# Substitutions in a minibinder against the MTTase N-terminal domain

## The target surface

The surface covered by the binder combined exposed backbone, hydrophobic side chains and several charged residues, contributed by helices, loops and a short stretch of strand. It belonged to the MTTase N-terminal domain of tRNA-2-methylthio-N(6)-dimethylallyladenosine synthase from Opitutus terrae.

Target sequence: NRVHIKTYGCQMNERDSEAVAAMLRARGYRIVADENDCDILLLNTCSVRDAAEQKAIGKAGYLQQRKKKQPDFVLGILGCMAQNRGASLLDQLPDVDLIVGTQKFHQVPGYLDNLRA

Starting minibinder, 87 residues: MEELIRELEEVREKLARATSPEEVERLRKRFERLQKKIYKRPEVDVQELQVLRSEARRKGKSPKAFARAIKKFIEALREQVEEAKNQ

A model of the two together, with the target as the first chain:
Amino acid sequence: NRVHIKTYGCQMNERDSEAVAAMLRARGYRIVADENDCDILLLNTCSVRDAAEQKAIGKAGYLQQRKKKQPDFVLGILGCMAQNRGASLLDQLPDVDLIVGTQKFHQVPGYLDNLRA
Amino acid sequence: MEELIRELEEVREKLARATSPEEVERLRKRFERLQKKIYKRPEVDVQELQVLRSEARRKGKSPKAFARAIKKFIEALREQVEEAKNQ
């Protein structure tokens, strides 16, 4: 139930991350500050700059290894990168559990509930 | 696409009757191969299907739970295929 949200990019992404966090808290999830001490890690990404996208992809690639030690670890990619790249992200990041675009943020709590069940 | 869906239905049906961990693991690998082919199809909305695929992978220790998750995946896939035909 411990969720860390790592936000890349602009102030708009920070607002979106705060909204997702609020919805998750309302569902009983705990938002934690330490990415190393979480069960669920959501990367809220921006596709405005290629460098920021590559940074987020690299981080996601590193985080996928965590599943070896923590089998129930959930990794999600949210935001503009998820919206714009969609399935192509899975070529590089085959073990990501969620890919959720900006228009579907309201569905994230339900998706996480389903994965925990 | 209909052939892929038929193969997924076969995996679900065999999981419902599976009695050994070895059979369940073979069926899991078959599901994953089919899912990869499905994601290459242009009519697929990966965002919705990825959640259902993840649910199926996490529930794979129980044959019944795995079969139910695959059923959800198939239902969502059929809806997407039907939607694409109407466009």
């Amino acid at each position: 139930n411990r969720v860390h949200i790592k936000t890349y990019g602009c102030q708009m992404n920070e607002r979106d991350s705060e909204a997702v966090a609020a919805m998750l808290r309302a569902r009983g999830y705990r938002i934690v500050a330490d990415e190393n001490d979480c069960d669920i890690l959501l990367l809220n990404t921006c596709s405005v700059r290629d460098a920021a996208e590559q940074k987020a992809i690299g981080k996601a690639g590193y985080l996928q290894q965590r599943k070896k030690k923590q089998p129930d670890f959930v990794l999600g990619i949210l935001g503009c990168m998820a919206q714009n790249r969609g399935a192509s992200l899975l070529d590089q990041l085959p073990d990501v559990d969620l890919i959720v675009g900006t228009q579907k943020f309201h569905q994230v709590p339900g998706y996480l509930d389903n994965l925990r069940a | 696409m209909e052939e892929l869906i038929r193969e997924l239905e076969e995996v679900r049906e065999k999981l419902a009757r599976a009695t050994s961990p070895e059979e369940v693991e073979r069926l899991r690998k078959r599901f994953e191969r089919l899912q990869k082919k499905i994601y290459k199809r242009p009519e697929v909305d990966v965002q919705e299907l990825q959640v259902l695929r993840s649910e199926a992978r996490r529930k794979g220790k129980s044959p019944k739970a795995f079969a139910r998750a695959i059923k959800k995946f198939i239902e969502a896939l059929r809806e997407q295929v039907e939607e694409a035909k109407n466009q």

All structures and binding outcomes described here were predicted computationally, and none was measured. The starting binder made most of its contacts through helix 3, with others from helix 2 and the connecting loop. Each candidate carried one substitution and was compared with the working design, the best obtained up to that point.

## Helix 2, away from the target

The R28K candidate looked like a better binder than the starting design in the predictions. Neither the binder's original Arg28 nor the lysine made a persistent contact with the target, and elsewhere binder Val51 lost its contact with target Leu98. The contacts did not explain the gain. R28K was carried into the working design.

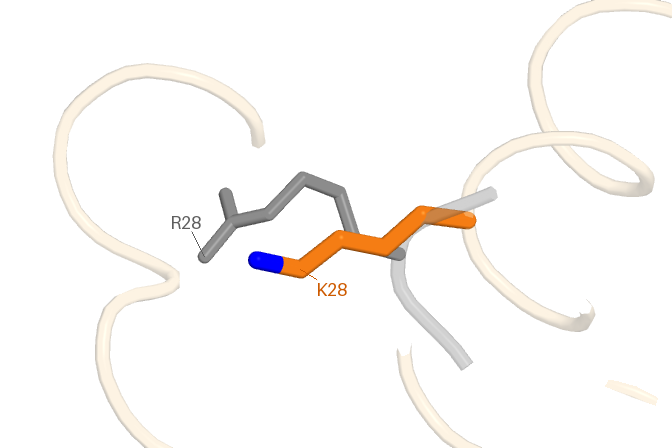
Close-up of R28K, with the old side chain gray and the new one orange; target residues, blue in these close-ups, are too distant to be drawn here. In every panel, a dashed line is a polar contact in that particular model; the text goes by what most predictions agree on, which may be fewer bonds.

## The later turns of helix 3

When S54N was evaluated, the result was a far looser predicted binder than the working design. Binder Ser54 had rested against target Asp97 and hydrogen-bonded to its backbone, whereas the asparagine candidate could not be placed reliably on the target. A short hydroxyl side chain probably suited this close approach, leaving little room for an amide. Serine was retained.

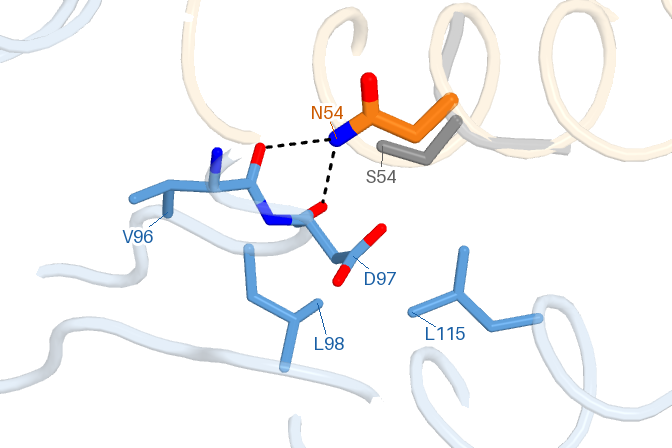
S54N with target Val96, Asp97, Leu98 and Leu115.

Placed in the working design, K59I appeared strongly unfavorable to predicted binding. Binder Lys59 had formed a hydrogen bond with the backbone of target Asn114, and with isoleucine no dependable complex emerged. An isoleucine side chain cannot donate such a bond, and its branching near the backbone suits a helix less well, so either property may have contributed. Lysine stayed.

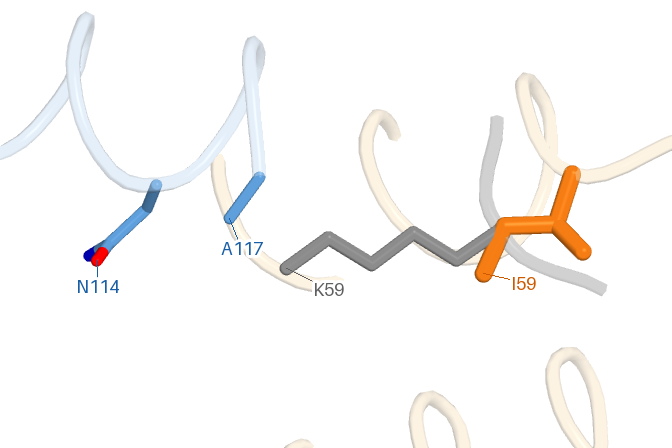
K59I with target Asn114 and Ala117.

## Helix 3 along the target strand

The Q47I candidate was modelled as a worse binder than the working design. Binder Gln47 had lain across Ile99 and Val100 of the target strand and hydrogen-bonded to the backbone of Gly101. The new binding mode was uncertain, but the shorter, branched isoleucine may have been unable to follow the same path. It was not adopted.

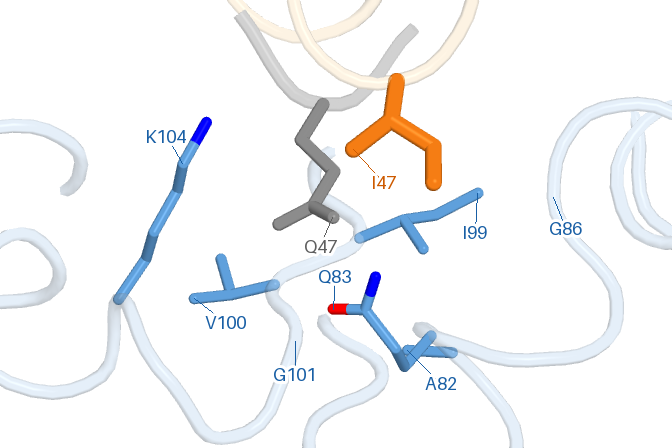
Q47I with target Gln83, Ile99, Val100, Gly101 and Lys104.

Evaluation of V51I gave a looser predicted binder than the working design. Binder Val51 had touched target Tyr111, while the isoleucine candidate had no well-defined position on the target. Because the substitution added only a methylene group, space at this site may have been limited. Valine was kept.

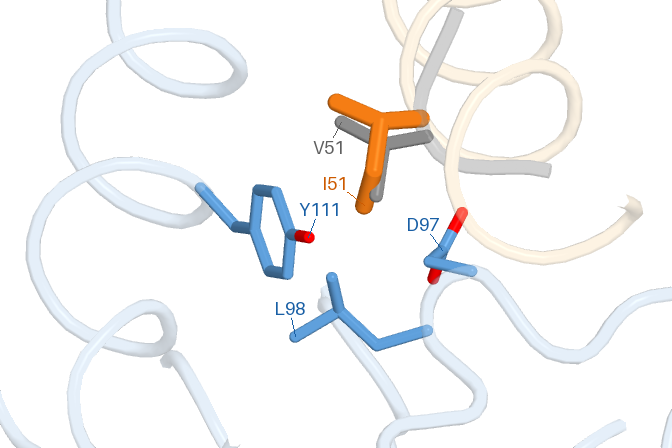
V51I with target Asp97, Leu98 and Tyr111.

V51S seemed inconsequential for predicted binding. Serine, like valine, sat against target Tyr111, suggesting that small size mattered more here than hydrophobicity. Elsewhere the binder gained contacts with target Ala87, Leu98 and Lys104, but its Arg53 and Arg58 lost hydrogen bonds to the backbones of target Pro94 and Leu115, respectively. The working design was unchanged.

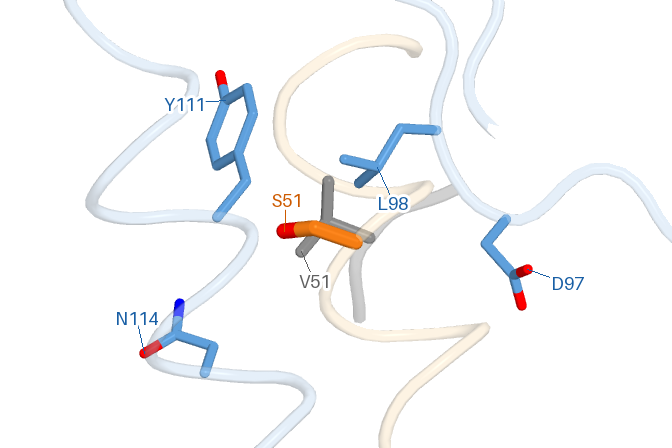
V51S with target Asp97, Leu98, Tyr111 and Asn114.

In the predictions, the Q47M candidate looked neither better nor worse than the working design. Methionine preserved glutamine's contacts with target Ile99 and Val100 without the hydrogen bond to Gly101, so a slender, flexible side chain may have been sufficient. Among other shifts, binder Asp45 lost its salt bridge to target Lys104, while binder Ser54 and Lys59 gained hydrogen bonds to target Asp97 and Ala117. Glutamine remained.

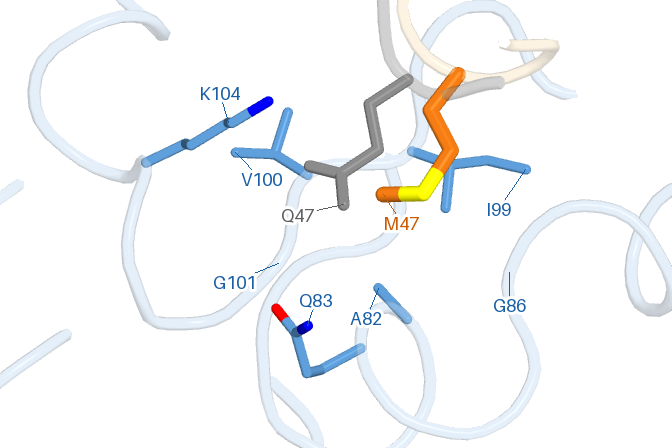
Q47M with target Gln83, Ile99, Val100, Gly101 and Lys104.

With Q47D, the resulting binder was expected to hold the target more loosely than the working design did. Aspartate kept the hydrogen bond to the backbone of target Gly101 but left Ile99 and Val100 for Lys104 and Tyr111. Taken with the methionine result, this suggested that covering the hydrophobic strand residues counted for more than the hydrogen bond. The substitution was discarded.

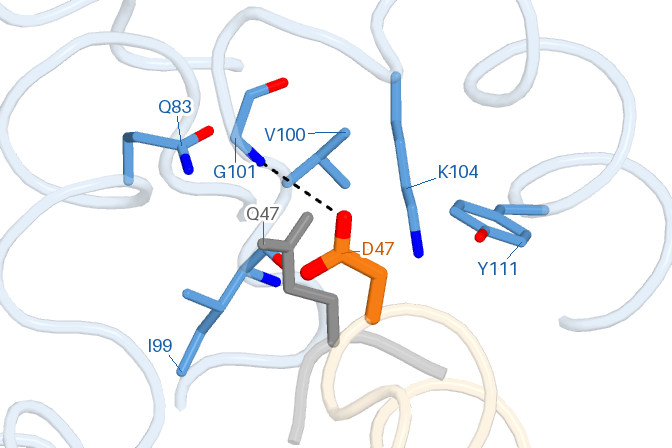
Q47D with target Ile99, Val100, Gly101, Lys104 and Tyr111.

Introducing Q47W appeared unfavorable to computed binding. No trustworthy arrangement was obtained to compare with glutamine's contacts at target Ile99, Val100 and Gly101. The rigid indole was plausibly too bulky for a site that had accommodated the narrower glutamine and methionine. The working design kept Gln47.

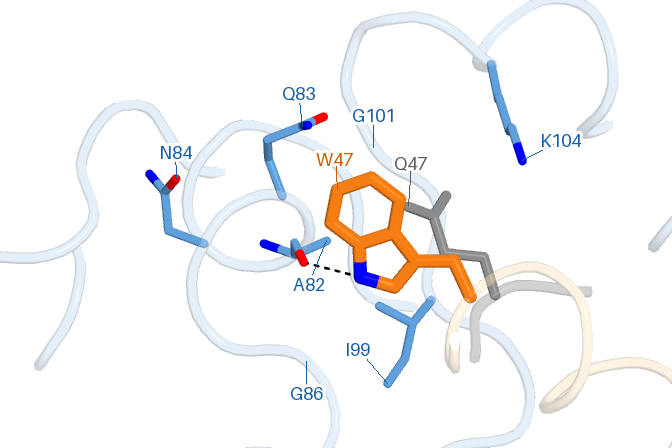
Q47W with target Gln83, Gly86, Ile99, Gly101 and Lys104.

## Helix 3 beside the target's C-terminal helix

The E55M candidate looked like a slightly worse predicted binder than the working design. Binder Glu55 had contacted target Asn114, and methionine extended that contact to Leu115, while binder Arg58 ceased to lie against target Asp72. The added hydrophobic contact brought no net benefit, and the substitution was not kept.

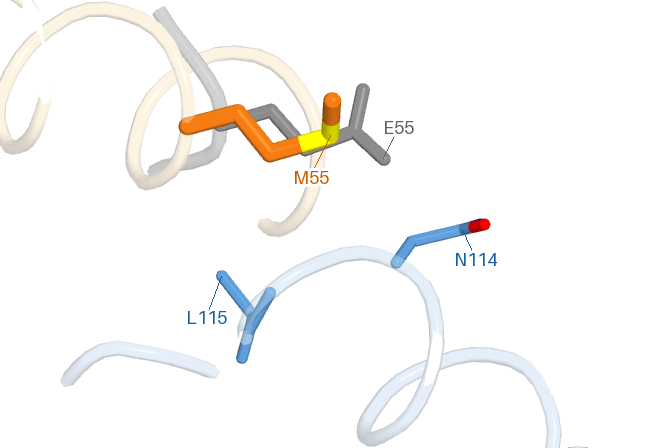
E55M with target Asn114 and Leu115.

Evaluating E55N yielded a slightly looser modelled binder than the working design. In place of glutamate's simple contact with target Asn114, asparagine hydrogen-bonded to that residue's backbone and touched Leu115. However, binder Asp45 lost its salt bridge to target Lys104, and binder Gln47 traded its packing against Ile99 and Val100 for other contacts. These distant changes may have offset the local gain, and glutamate was retained.

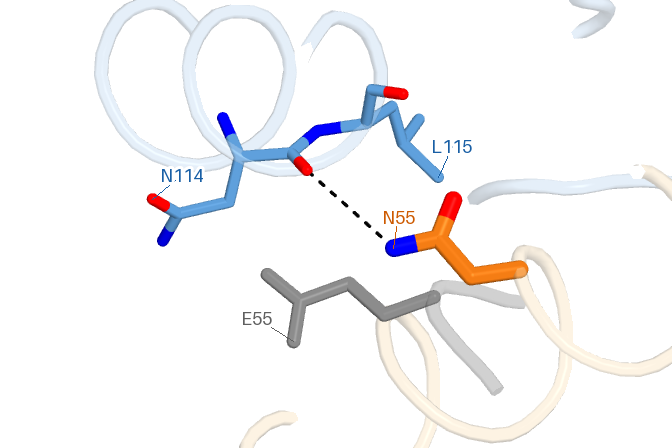
E55N with target Asn114 and Leu115.

In the working design, V51E seemed highly unfavorable to predicted binding. Valine had met target Tyr111, but the glutamate candidate gave no credible complex and was set aside. The result fitted the size limit inferred from isoleucine and serine, and a negative charge near target Asp97 and the hydrophobic Leu98 may have added to the cost.

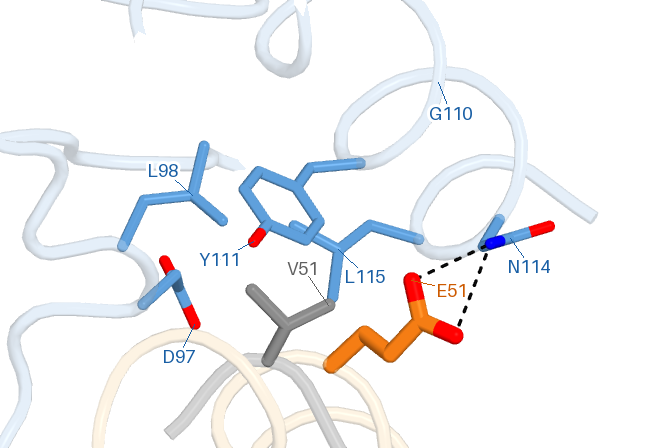
V51E with target Asp97, Leu98, Tyr111 and Leu115.

## Helix 2 and the middle of helix 3

The K40H candidate was predicted to be a better binder than the working design. Lys40, on the binder's helix 2, had made no lasting contact with the target, whereas histidine formed a hydrogen bond with target Asp91. The less flexible imidazole may have held a donor near the carboxylate more consistently than lysine could. K40H joined R28K in the working design.

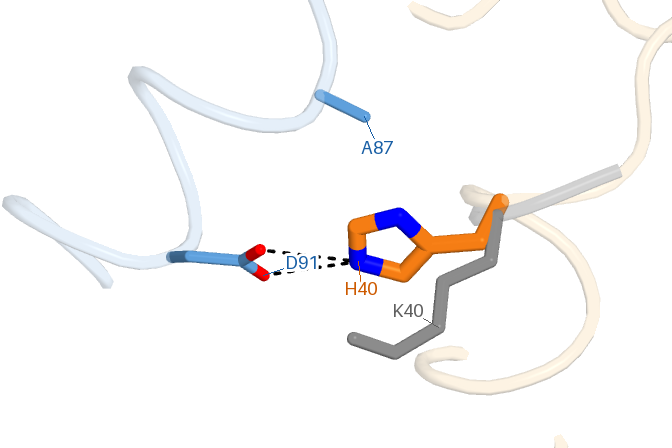
K40H with target Ala87 and Asp91.

When Q50M was evaluated, predicted binding was looser than for the working design. Binder Gln50, on helix 3, had leaned on target Leu90 and hydrogen-bonded to the backbone of Val96. Methionine touched Leu90 and the whole stretch from Val96 to Ile99 but lacked that bond, and binder Arg57 lost its salt bridge to target Asp95. Broader contact apparently did not replace the polar interactions, so glutamine stayed.

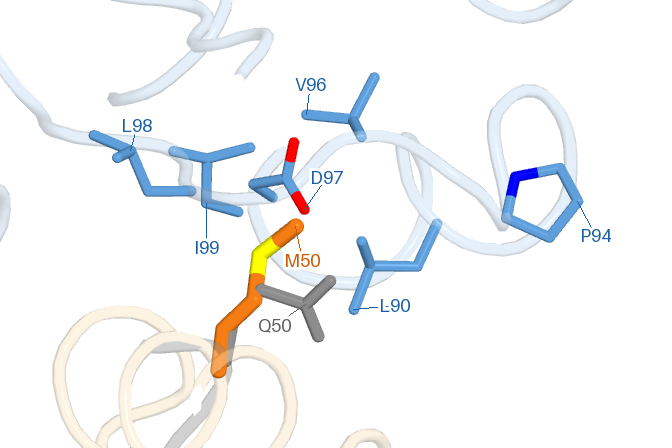
Q50M with target Leu90, Val96, Asp97, Leu98 and Ile99.

E55W appeared to make little difference to computed binding. In this working design, binder Glu55 only grazed target Asn114 and Leu115, and tryptophan settled against Leu115. Binder Glu48 gained a hydrogen bond to target Tyr111, while binder Arg58 and Lys59 lost theirs to the backbones of target Leu115 and Asn114. Position 55 seemed to have room for bulk without rewarding it, and the substitution was not carried forward.

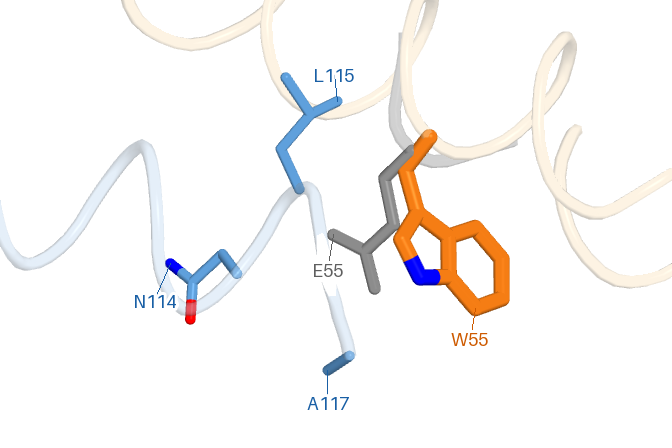
E55W with target Asn114, Leu115 and Ala117.

The Q50F candidate looked like a worse binder than the working design in the models. Phenylalanine kept glutamine's contact with target Leu90 and lay against Val96 and Asp97, but could not hydrogen-bond to the Val96 backbone. As with methionine, covering a polar backbone group without pairing it was a likely cost. The candidate was dropped.

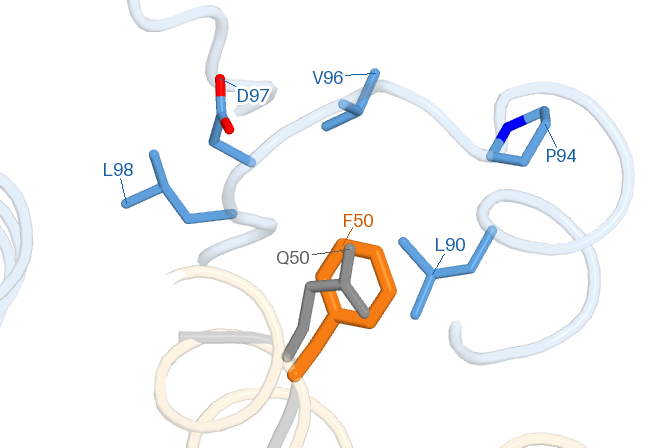
Q50F with target Leu90, Pro94, Val96, Asp97 and Leu98.

Evaluation of Y39R gave a far tighter predicted binder than the working design. Tyr39, on the binder's helix 2, had simply rested on target Leu90. Arginine lay along both Ala87 and Leu90, hydrogen-bonded to the Leu90 backbone and formed a salt bridge with Asp91. Its aliphatic stem and charged tip probably suited a target helix that presented hydrophobic and acidic groups side by side. Y39R entered the working design.

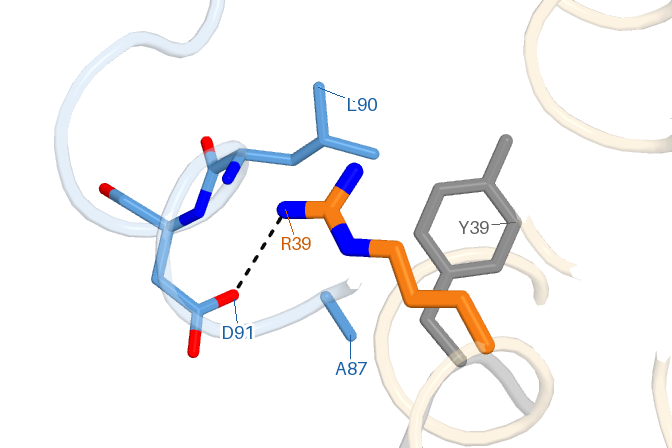
Y39R with target Ala87, Leu90 and Asp91.

Placed in that working design, Q50H seemed neutral for predicted binding. Histidine reproduced both glutamine's contact with target Leu90 and its hydrogen bond to the Val96 backbone, supporting the inference that methionine and phenylalanine had suffered for lack of this bond. Elsewhere, binder Gln47 gained contact with target Lys104, and binder Arg58 approached the similarly charged target Arg116. Glutamine was retained.

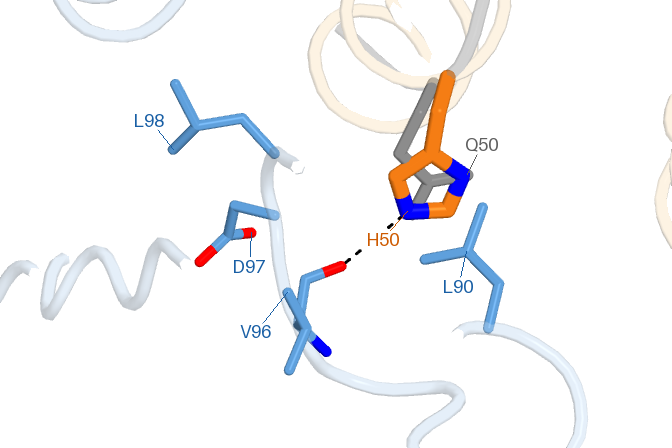
Q50H with target Leu90, Val96, Asp97 and Leu98.

## The interface as a whole

The best design overall combined R28K, K40H and Y39R. It was predicted to bind far better than the starting design, and its interface was modelled with confidence.

Final sequence: MEELIRELEEVREKLARATSPEEVERLKKRFERLQKKIRHRPEVDVQELQVLRSEARRKGKSPKAFARAIKKFIEALREQVEEAKNQ

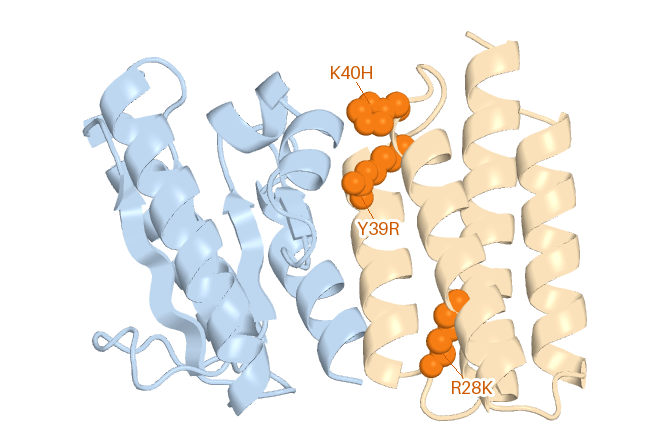
The final complex, with the target pale blue, the binder pale orange and the side chains changed by R28K, Y39R and K40H shown as orange spheres.

On helix 2, the predictions favored side chains that engaged target Asp91. Arginine at binder position 39, which also covered target Ala87 and Leu90, gave the largest gain, and a hydrogen-bonding histidine at 40 gave another. Lysine at 28 was favored for reasons the contacts did not reveal.

On helix 3, they favored a slender, uncharged glutamine or methionine at 47 over target Ile99 and Val100, and a glutamine or histidine at 50 to bond with the target's Val96 backbone. Small residues suited 51 (valine or serine) and 54 (serine), and lysine at 59 reached the backbone of target Asn114. Binder Asp45 and Arg57 supplied salt bridges, and Arg53 and Arg58 bonded to target backbone, although these positions were never varied.

The predictions disfavored isoleucine, aspartate or tryptophan at binder position 47, nonpolar replacements at 50 and 59, and larger side chains at 51 and 54, while no replacement tried at 55 helped. Overall, they favored preserving the close fit and backbone hydrogen bonds of helix 3 over adding hydrophobic bulk to it, and placing polar partners for target Asp91 on helix 2.